User: How does a minibinder grip a water-shy patch of aromatic side chains ringed by acidic ones? The target is an SRPBCC domain-containing protein from Alphaproteobacteria.

Target sequence: MTTETTLRLERQISLSPEKCFVLWSDPARVADWWGPRDDTGKPFKAHSVDWDVEKGRRWRIGMTAPDGRVFWQEGEFLHIEESRELRFSFRWIDDGGARGPATTVTVKFEADGPGTRLIFIQSGFVDPETRDSHAGGWKECLDRLVLATQYSQEAAT

Starting binder sequence: EKKFTKEEKELYRKALRLALKRRKKNKKSKSKKSAKAKRYSGWDAYAIIMQLKNKKDLEDFIKELQ

Predicted complex (target, then binder):
């Protein structure tokens, strides 16, 4: 029996929960931050974002690494509570189309004064090493998300 | 659905540990790395492993990380 292994990350965001949720619900916004950086600091580029946040809908994102390699991820939206919680399944797809093991992502948007405490949870990893590799990537994705909020606010002022 | 044997699971877990260790070293030094070294975000290592077909490929990847 595989022991369930979970990662948890948090970020403080200076946007309301409603505005923070849009970063996750709008595919154009998802395209701006989805993907980690390589060890030289160059980001993966989300070149294909099929992301329509509706319970039961499948999603699929394709990314190009800075070295030109292409990677695919997919899943299904499991639960949507507007501006409060998003839950979806998550797996990798290899270049032959074979699906990797499924995990579950839960994103919570908790009000924190005028801002949001973003809570990111991914559960169901088959082992701790797989969890830790994903945590590394998500930390960088969420850093890009936070940077996107700051960049957008600067432009508005 | 992609499956690994027990032995292959032990190898990919070792590969993931090595990749994360190398990422920490690279971030501290901020030095440039060869093309083989620049894929150590964590997702990079896992994504590469998902493309590997067999035990030999996993062993070769581990050698590149060491």
């Amino acid at each position: 029996m595989t022991t369930e292994t979970t990662l948890r990350l948090e970020r403080q965001i200076s946007l309301s929960p409603e505005k923070c949720f849009v970063l996750w619900s709008d595919p154009a916004r998802v395209a701006d931050w989805w993907g980690p950086r390589d060890d030289t600091g160059k980001p993966f580029k989300a070149h294909s974002v099929d992301w329509d946040v509706e319970k039961g809908r499948r999603w699929r994102i394709g990314m190009t690494a800075p070295d030109g390699r292409v990677f695919w991820q997919e899943g299904e939206f499991l639960h949507i509570e507007e501006s409060r919680e998003l839950r979806f399944s998550f797996r990798w797809i290899d270049d032959g189309g074979a699906r990797g093991p499924a995990t579950t992502v839960t994103v919570k948007f908790e009000a924190d004064g005028p801002g949001t405490r973003l809570i990111f949870i991914q559960s169901g990893f088959v082992d701790p090493e797989t969890r830790d590799s994903h945590a590394g990537g998500w930390k960088e994705c969420l850093d890009r998300l936070v940077l996107a909020t700051q960049y957008s606010q600067e432009a508005a002022t | 659905e992609k499956k690994f044997t027990k032995e292959e699971k032990e190898l990919y877990r070792k590969a993931l540990r090595l990749a994360l260790k190398r990422r920490k070293k690279n971030k501290k030094s901020k030095s440039k790395k060869s093309a083989k070294a620049k894929r150590y975000s964590g997702w990079d290592a896992y994504a590469i492993i998902m493309q590997l077909k067999n035990k030999k490929d996993l062993e070769d990847f581990i050698k590149e990380l060491q």

Advisor: It has to cover the patch while accommodating the surrounding charge. All structures and shifts in binding here come from computation, not measurement. Every change is in the binder, and each variant is compared with the reference, the best design so far.

User: Arg13, in the first helix, touches target Asp127 and forms a salt bridge with Glu129; loop residue Arg39 grazes target Asp39 and Asp67. Do R13Q and R39L improve binding?

Advisor: No, predicted binding stays roughly level. Gln13 hydrogen-bonds to target Asp127, perhaps offsetting the lost bridge, while Leu39 makes little contact.

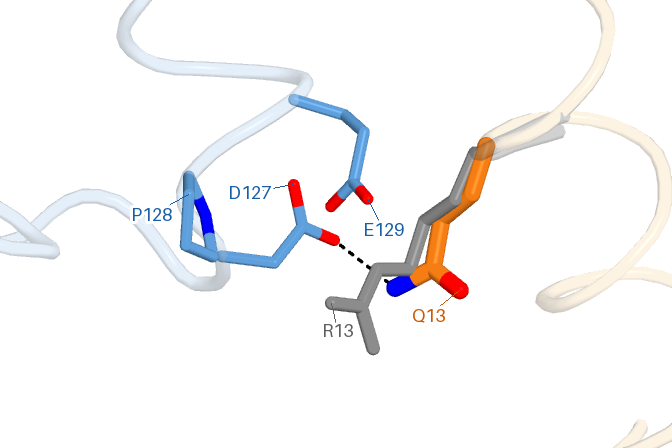
R13Q near target Asp127 and Glu129, with the old side chain gray, the new orange and target residues blue. Dashes in these pictures mark polar contacts in a single prediction; some don't hold up in repeat predictions, and the text doesn't count them.

User: In the second helix, Trp43 fills a target pocket including Pro36, Met63, Trp92, Trp138 and Cys141, and Ala47 meets target Phe71 and Trp92. With W43Y and A47L, would binding remain the same?

Advisor: No, it is predicted to decrease. Leu47 keeps alanine's partners, but Tyr43 loses target Met63, Gln73, Trp138 and Cys141, suggesting an underfilled pocket.

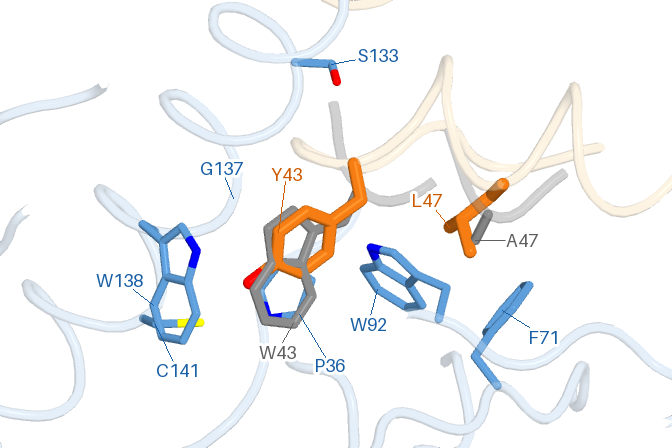
W43Y and A47L among target Pro36, Phe71, Trp92 and Trp138.

User: In that helix, Gly42 skims target Ser133, while Gln51 touches target Asp94 and hydrogen-bonds to Asp95's backbone. Is G42D with Q51Y a gain, a loss or neutral?

Advisor: A large predicted loss, with no reliable bound arrangement. Either larger side chain might crowd the interface.

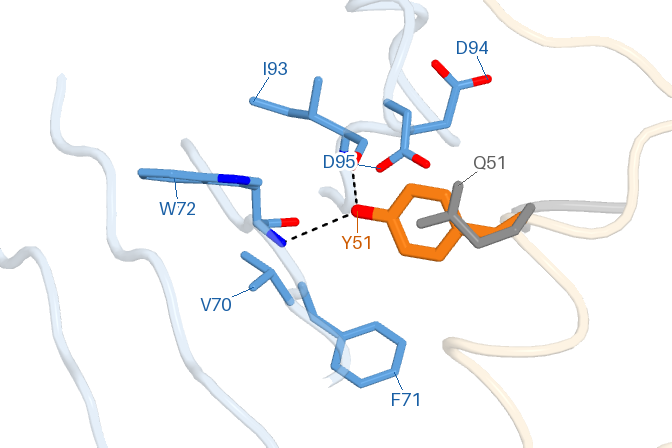
Q51Y near target Phe71, Asp94 and Asp95.

User: Along the first helix, Arg17 pairs with target Glu129, and Leu20 rests on target Asp132 and Ser133. Do R17W and L20M help?

Advisor: No, predicted binding is far worse, and the binder's placement becomes uncertain. Tryptophan cannot supply the salt bridge, though methionine may also contribute.

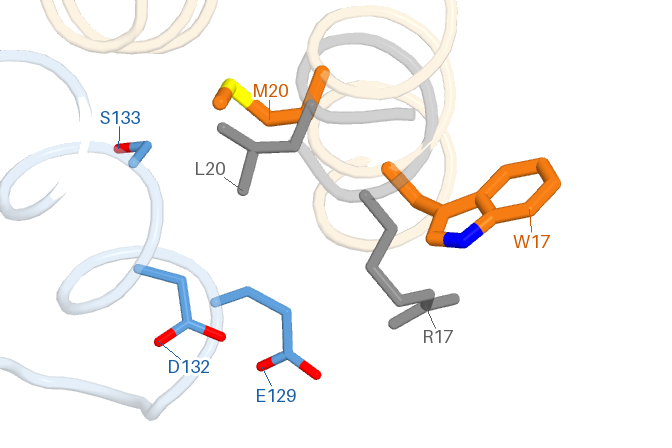
R17W and L20M beside target Glu129, Asp132 and Ser133.

User: Tyr12, also in the first helix, hydrogen-bonds to target Asp127. Would Y12F, with R17K at the bridge to target Glu129, leave binding unchanged?

Advisor: Yes, approximately, in the prediction. Phe12 loses steady contact, but Lys17 keeps the bridge and binder Arg13 pairs with target Asp127. The hydroxyl seems dispensable, and lysine an adequate substitute.

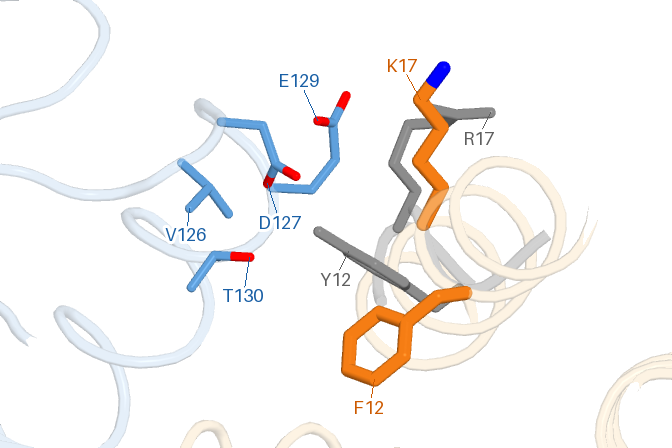
Y12F and R17K near target Asp127 and Glu129.

User: Arg13 meets target Asp127 and Glu129; Tyr46, in the second helix, lies against target Trp92, Thr130 and His134. How would you label R13W with Y46F?

Advisor: A large predicted loss, without a convincing complex. Tryptophan's bulk or the missing tyrosine hydroxyl could be responsible.

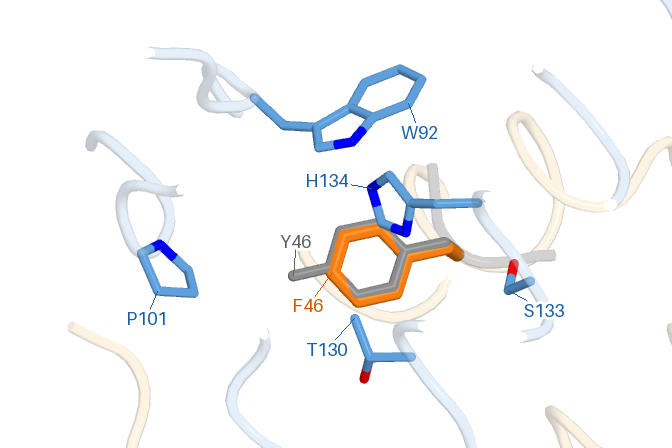
Y46F among target Trp92, Thr130 and His134.

User: Do Y12K and W43F strengthen binding, replacing the hydrogen bond to target Asp127 and the pocket tryptophan?

Advisor: No, it is predicted to weaken. Lys12 only brushes the target, and Phe43 misses target Met63, Gln73 and Cys141. The smaller ring may fill the pocket less well, though its effect is not isolated.

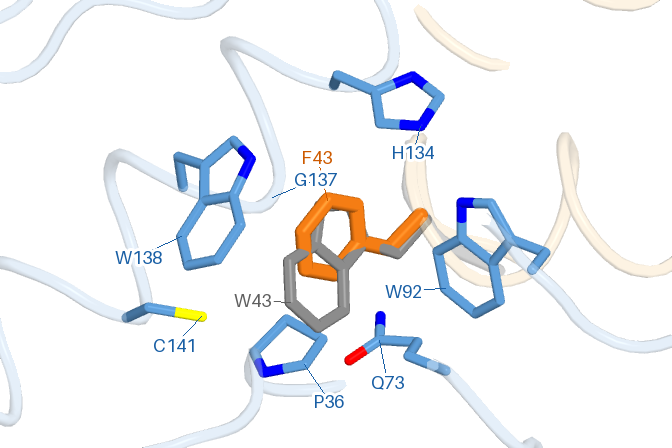
W43F among target Pro36, Trp92, Trp138 and Cys141.

User: Would binding hold steady with R13N, at the bridge to target Glu129, and A47Y, over target Phe71 and Trp92?

Advisor: No, computed binding falls. Tyr47 adds hydrogen bonds to target Asp95 and the Ile93 backbone, while Asn13 loses the bridge and its contact with target Asp127. Burying polar groups may cost more than the new bonds repay.

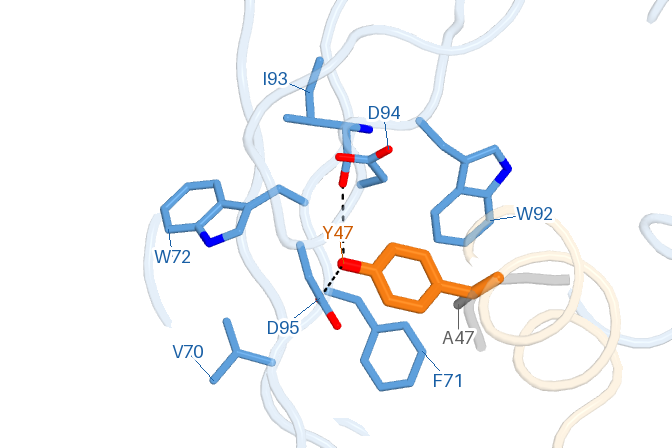
A47Y near target Phe71, Trp92, Ile93 and Asp95.

User: Asn26, in the first helix, hydrogen-bonds to target Asp39, and loop residue Ser41 touches target Pro36. Gain, loss or neutral for N26H with S41E?

Advisor: A large predicted loss, with no trustworthy placement. Glu41 would bring negative charge near target Asp39 and Glu140, so repulsion is plausible, though His26 may share the responsibility.

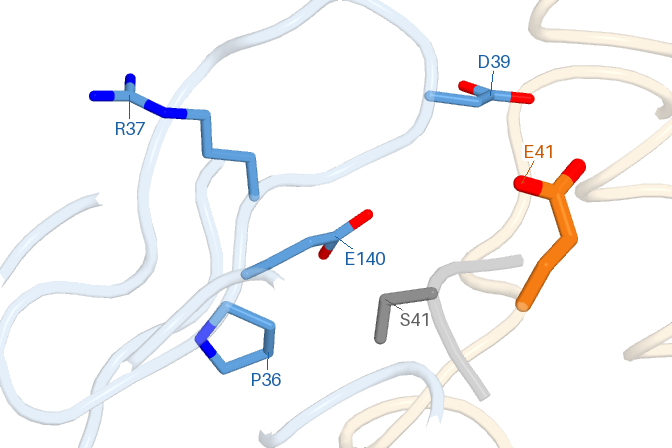
S41E, laid onto the earlier design's pose, near target Pro36, Asp39 and Glu140.

User: Ser41 and the pocket-filling Trp43 both touch target Pro36. Do S41N and W43P tighten binding?

Advisor: No, predicted binding drops sharply, and no dependable complex emerges. Proline removes the large ring and restricts the backbone, making it the likelier cause.

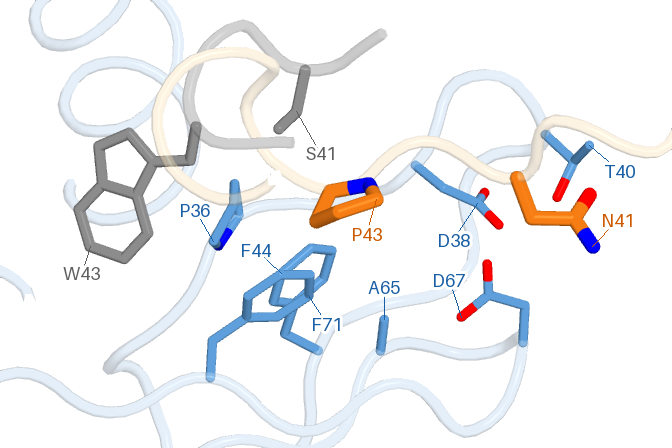
S41N and W43P, laid onto the earlier design's pose, near target Pro36, Asp38 and Phe44.

User: Arg23, in the first helix, bridges to target Glu140 and hydrogen-bonds to the target's Arg37 backbone. Loop residue Lys53 pairs with target Asp95. Would R23Q with K53P preserve binding?

Advisor: No, a large decrease is expected. Neither new residue keeps steady contact, and losing positive charge at both acidic edges probably matters.

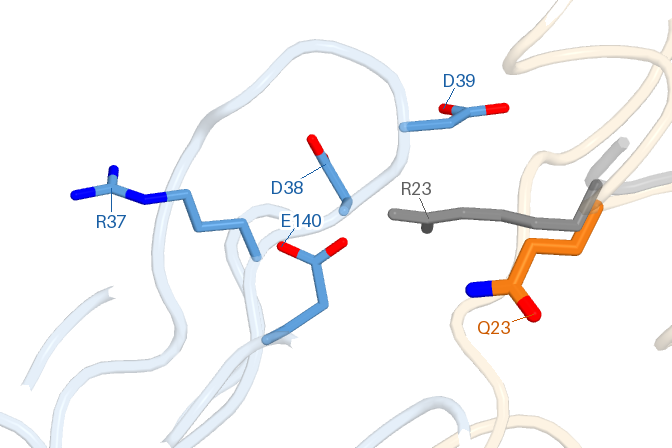
R23Q near target Arg37, Asp38, Asp39 and Glu140.

User: How would you classify R23Y with Q51K, replacing that same arginine and the glutamine against target Asp94 and Asp95?

Advisor: A large predicted loss. Lys51 bridges to target Asp95, but Tyr23 manages only a hydrogen bond to target Glu140. A neutral side chain seems a poor substitute for Arg23.

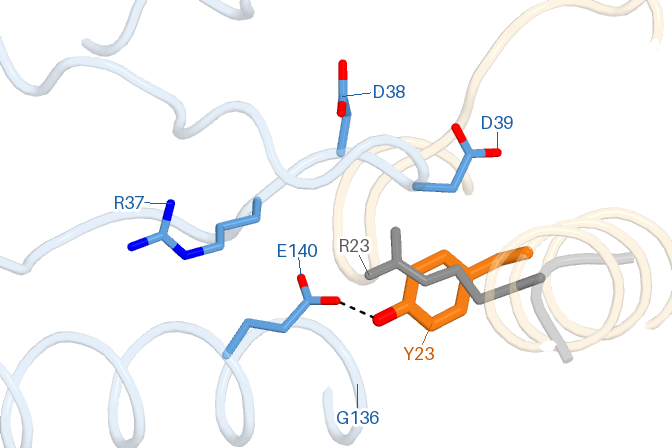
R23Y near target Arg37, Asp39 and Glu140.

User: Glu1, at the binder's tip, and Met50, in the second helix, both lightly touch target Gly100 and Pro101. Do E1Q and M50Y improve binding?

Advisor: No, predicted binding is much worse, with no credible arrangement. Such faint original contacts do not explain the result.

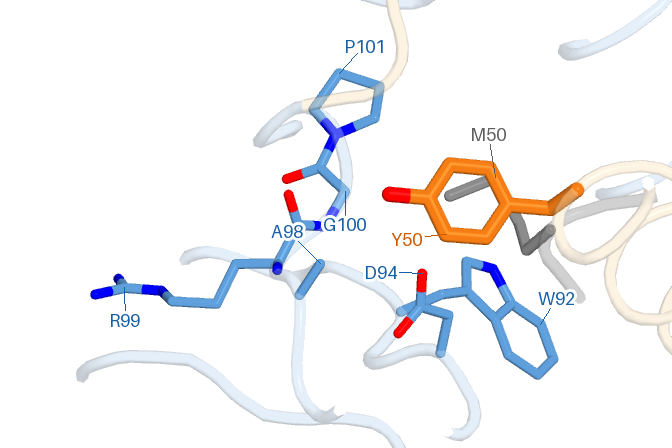
M50Y near target Trp92, Asp94, Gly100 and Pro101.

User: Would binding stay put with W43P in the pocket and M50L at that light contact?

Advisor: No, it falls steeply in the model, again without a settled position. Both Pro43 variants fare this way, consistent with an emptied pocket or distorted helix.

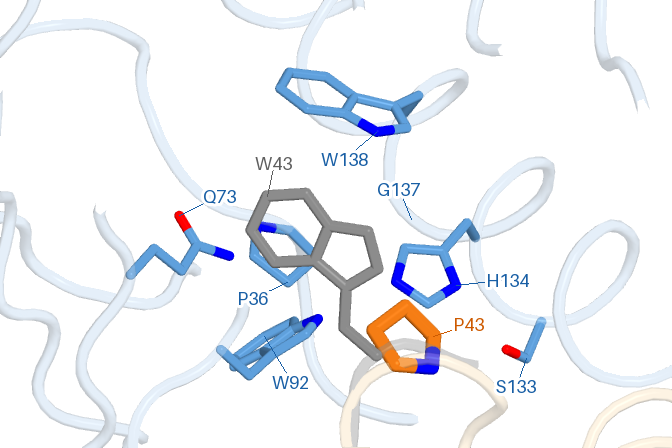
W43P among target Pro36, Trp92, His134 and Trp138.

User: Asp44, in the second helix, touches target Phe44, and Gln51 meets target Asp94 and Asp95. Gain, loss or neutral for D44E with Q51S?

Advisor: A predicted gain, and this becomes the reference. Glu44 still touches target Phe44, despite nearby like-charged Asp67, while Ser51 has no steady contact. Elsewhere, binder Lys38 pairs with target Asp67, and binder Trp43 reaches target Trp34. The binder may seat better, but neither change can be credited alone.

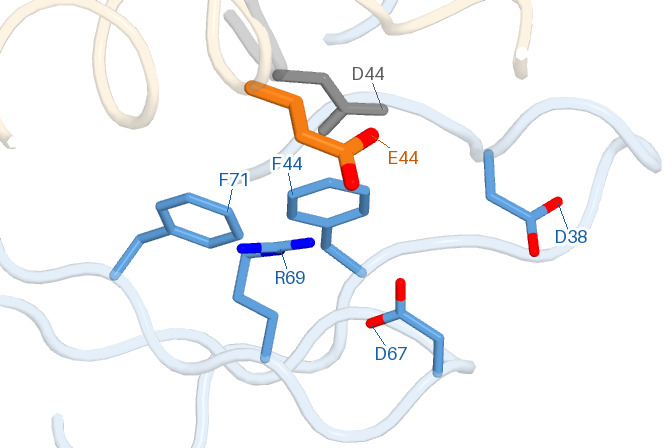
D44E near target Phe44, Asp67, Arg69 and Phe71.

User: In the first helix, Leu16 rests on target Glu129 and Thr130, and Arg17 bridges to that glutamate. Do L16V and R17D improve on the new reference?

Advisor: No, predicted binding is far weaker, with no reliable placement. Asp17 probably turns attraction into repulsion, and valine is also less suited to a helix.

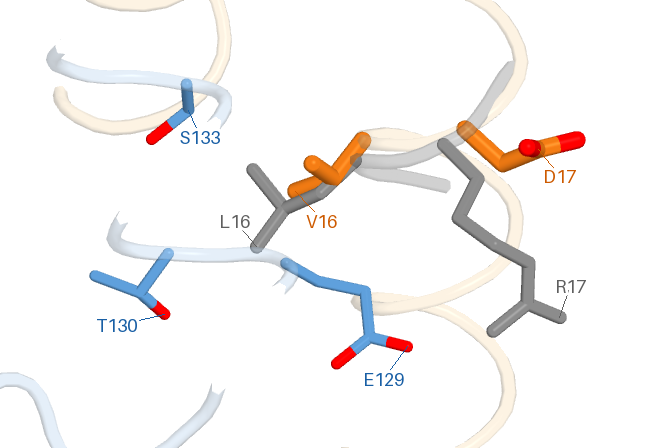
L16V and R17D beside target Glu129, Thr130 and Ser133.

User: Arg23 still holds target Glu140 and the Arg37 backbone; Met50 now lacks steady contact. Would R23F with M50Q leave binding as it is?

Advisor: No, a large decline is predicted. Phe23 lies against target Asp38 and Asp39 without arginine's polar bonds, and Gln50 makes little contact. Every variant replacing Arg23 loses heavily, suggesting its charge matters, although each includes another change.

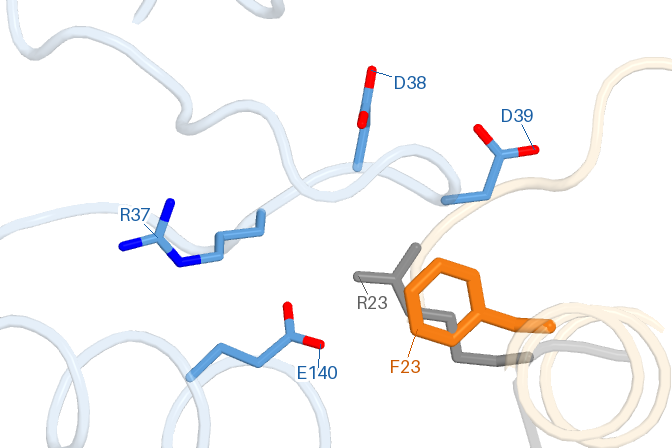
R23F near target Arg37, Asp38, Asp39 and Glu140.

User: Arg39 now meets target Asp39 through a salt bridge and a backbone hydrogen bond, while Ser41 touches target Pro36. How would you label R39G with S41N?

Advisor: A predicted gain, making this the reference. Gly39 keeps the backbone bond, Asn41 adds one to the target's Arg37 backbone, and binder Arg23 takes over the bridge to target Asp39. Glycine's flexibility and asparagine's amide may together help the loop settle.

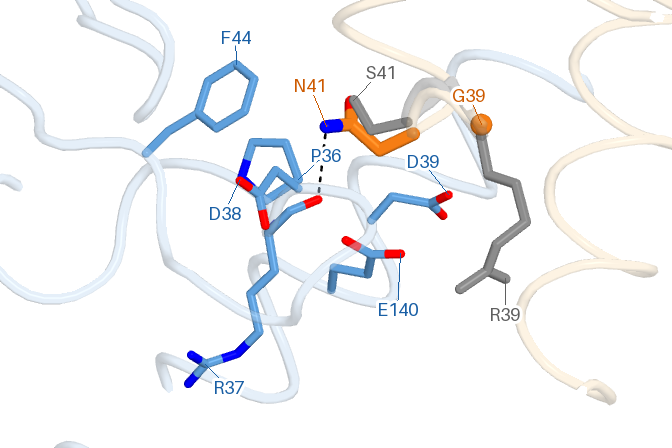
R39G and S41N near target Pro36, Arg37, Asp39 and Glu140.

User: With Trp43 in the pocket and Ala47 on target Phe71 and Trp92, do W43F and A47F improve binding?

Advisor: No, predicted binding stays about the same, so the reference stands. Phe43 loses target Trp34, Gln73 and Phe90, while Phe47 extends to target Asp94 and Asp95. Added coverage may offset the smaller pocket ring.

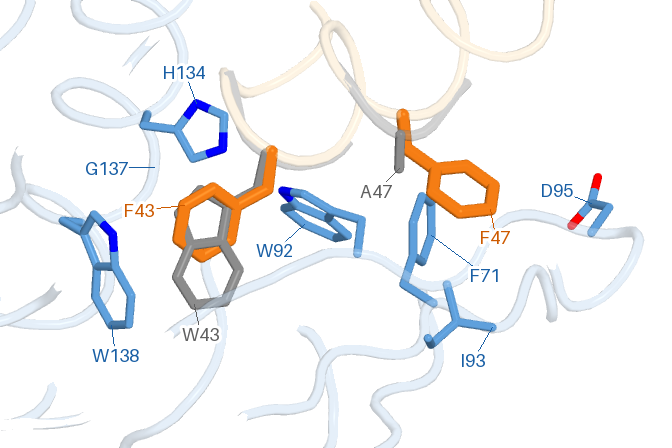
W43F and A47F among target Phe71, Trp92, Asp95 and Trp138.

User: Which design comes out best?

Advisor: The one carrying D44E, Q51S, R39G and S41N. Its predicted binding is far better than the start's, with a confidently modelled interface.

Final binder sequence: EKKFTKEEKELYRKALRLALKRRKKNKKSKSKKSAKAKGYNGWEAYAIIMSLKNKKDLEDFIKELQ

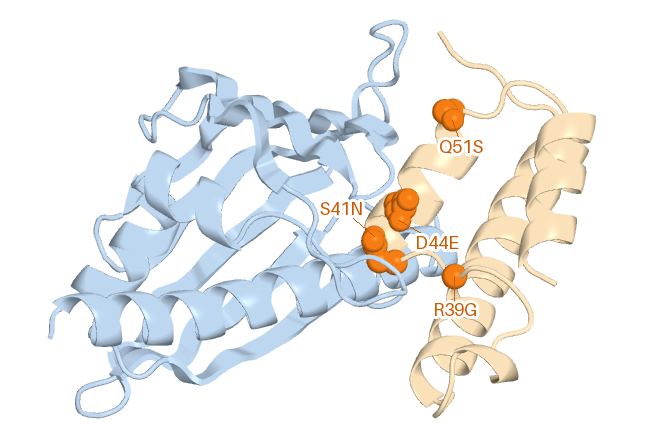
The whole final complex, with the target pale blue, the binder pale orange and side chains differing from the start as orange spheres.

User: What does this target want from a binder?

Advisor: The predictions favor a large aromatic at binder position 43, with tryptophan reaching the most pocket residues. Beside it, Tyr46 and Ala47 cover target Trp92. Phenylalanines at 43 and 47 together are tolerated.

Around that core, they favor positive side chains facing the target's acids: Arg23 at Asp39 and Glu140, and arginine or lysine at 17 against Glu129. Binder Arg13, Lys27, Lys38 and Lys53 add further salt bridges, though Arg13 appears replaceable by glutamine. Binder Gly39 with Asn41 suits the target's loop from Pro36 to Asp39, and binder Glu44 with Ser51 is also favored as a pair.

They argue against proline at binder position 43, neutral residues at 23, and acids at 17 or 41. Because changes come in pairs, these individual preferences remain inferences.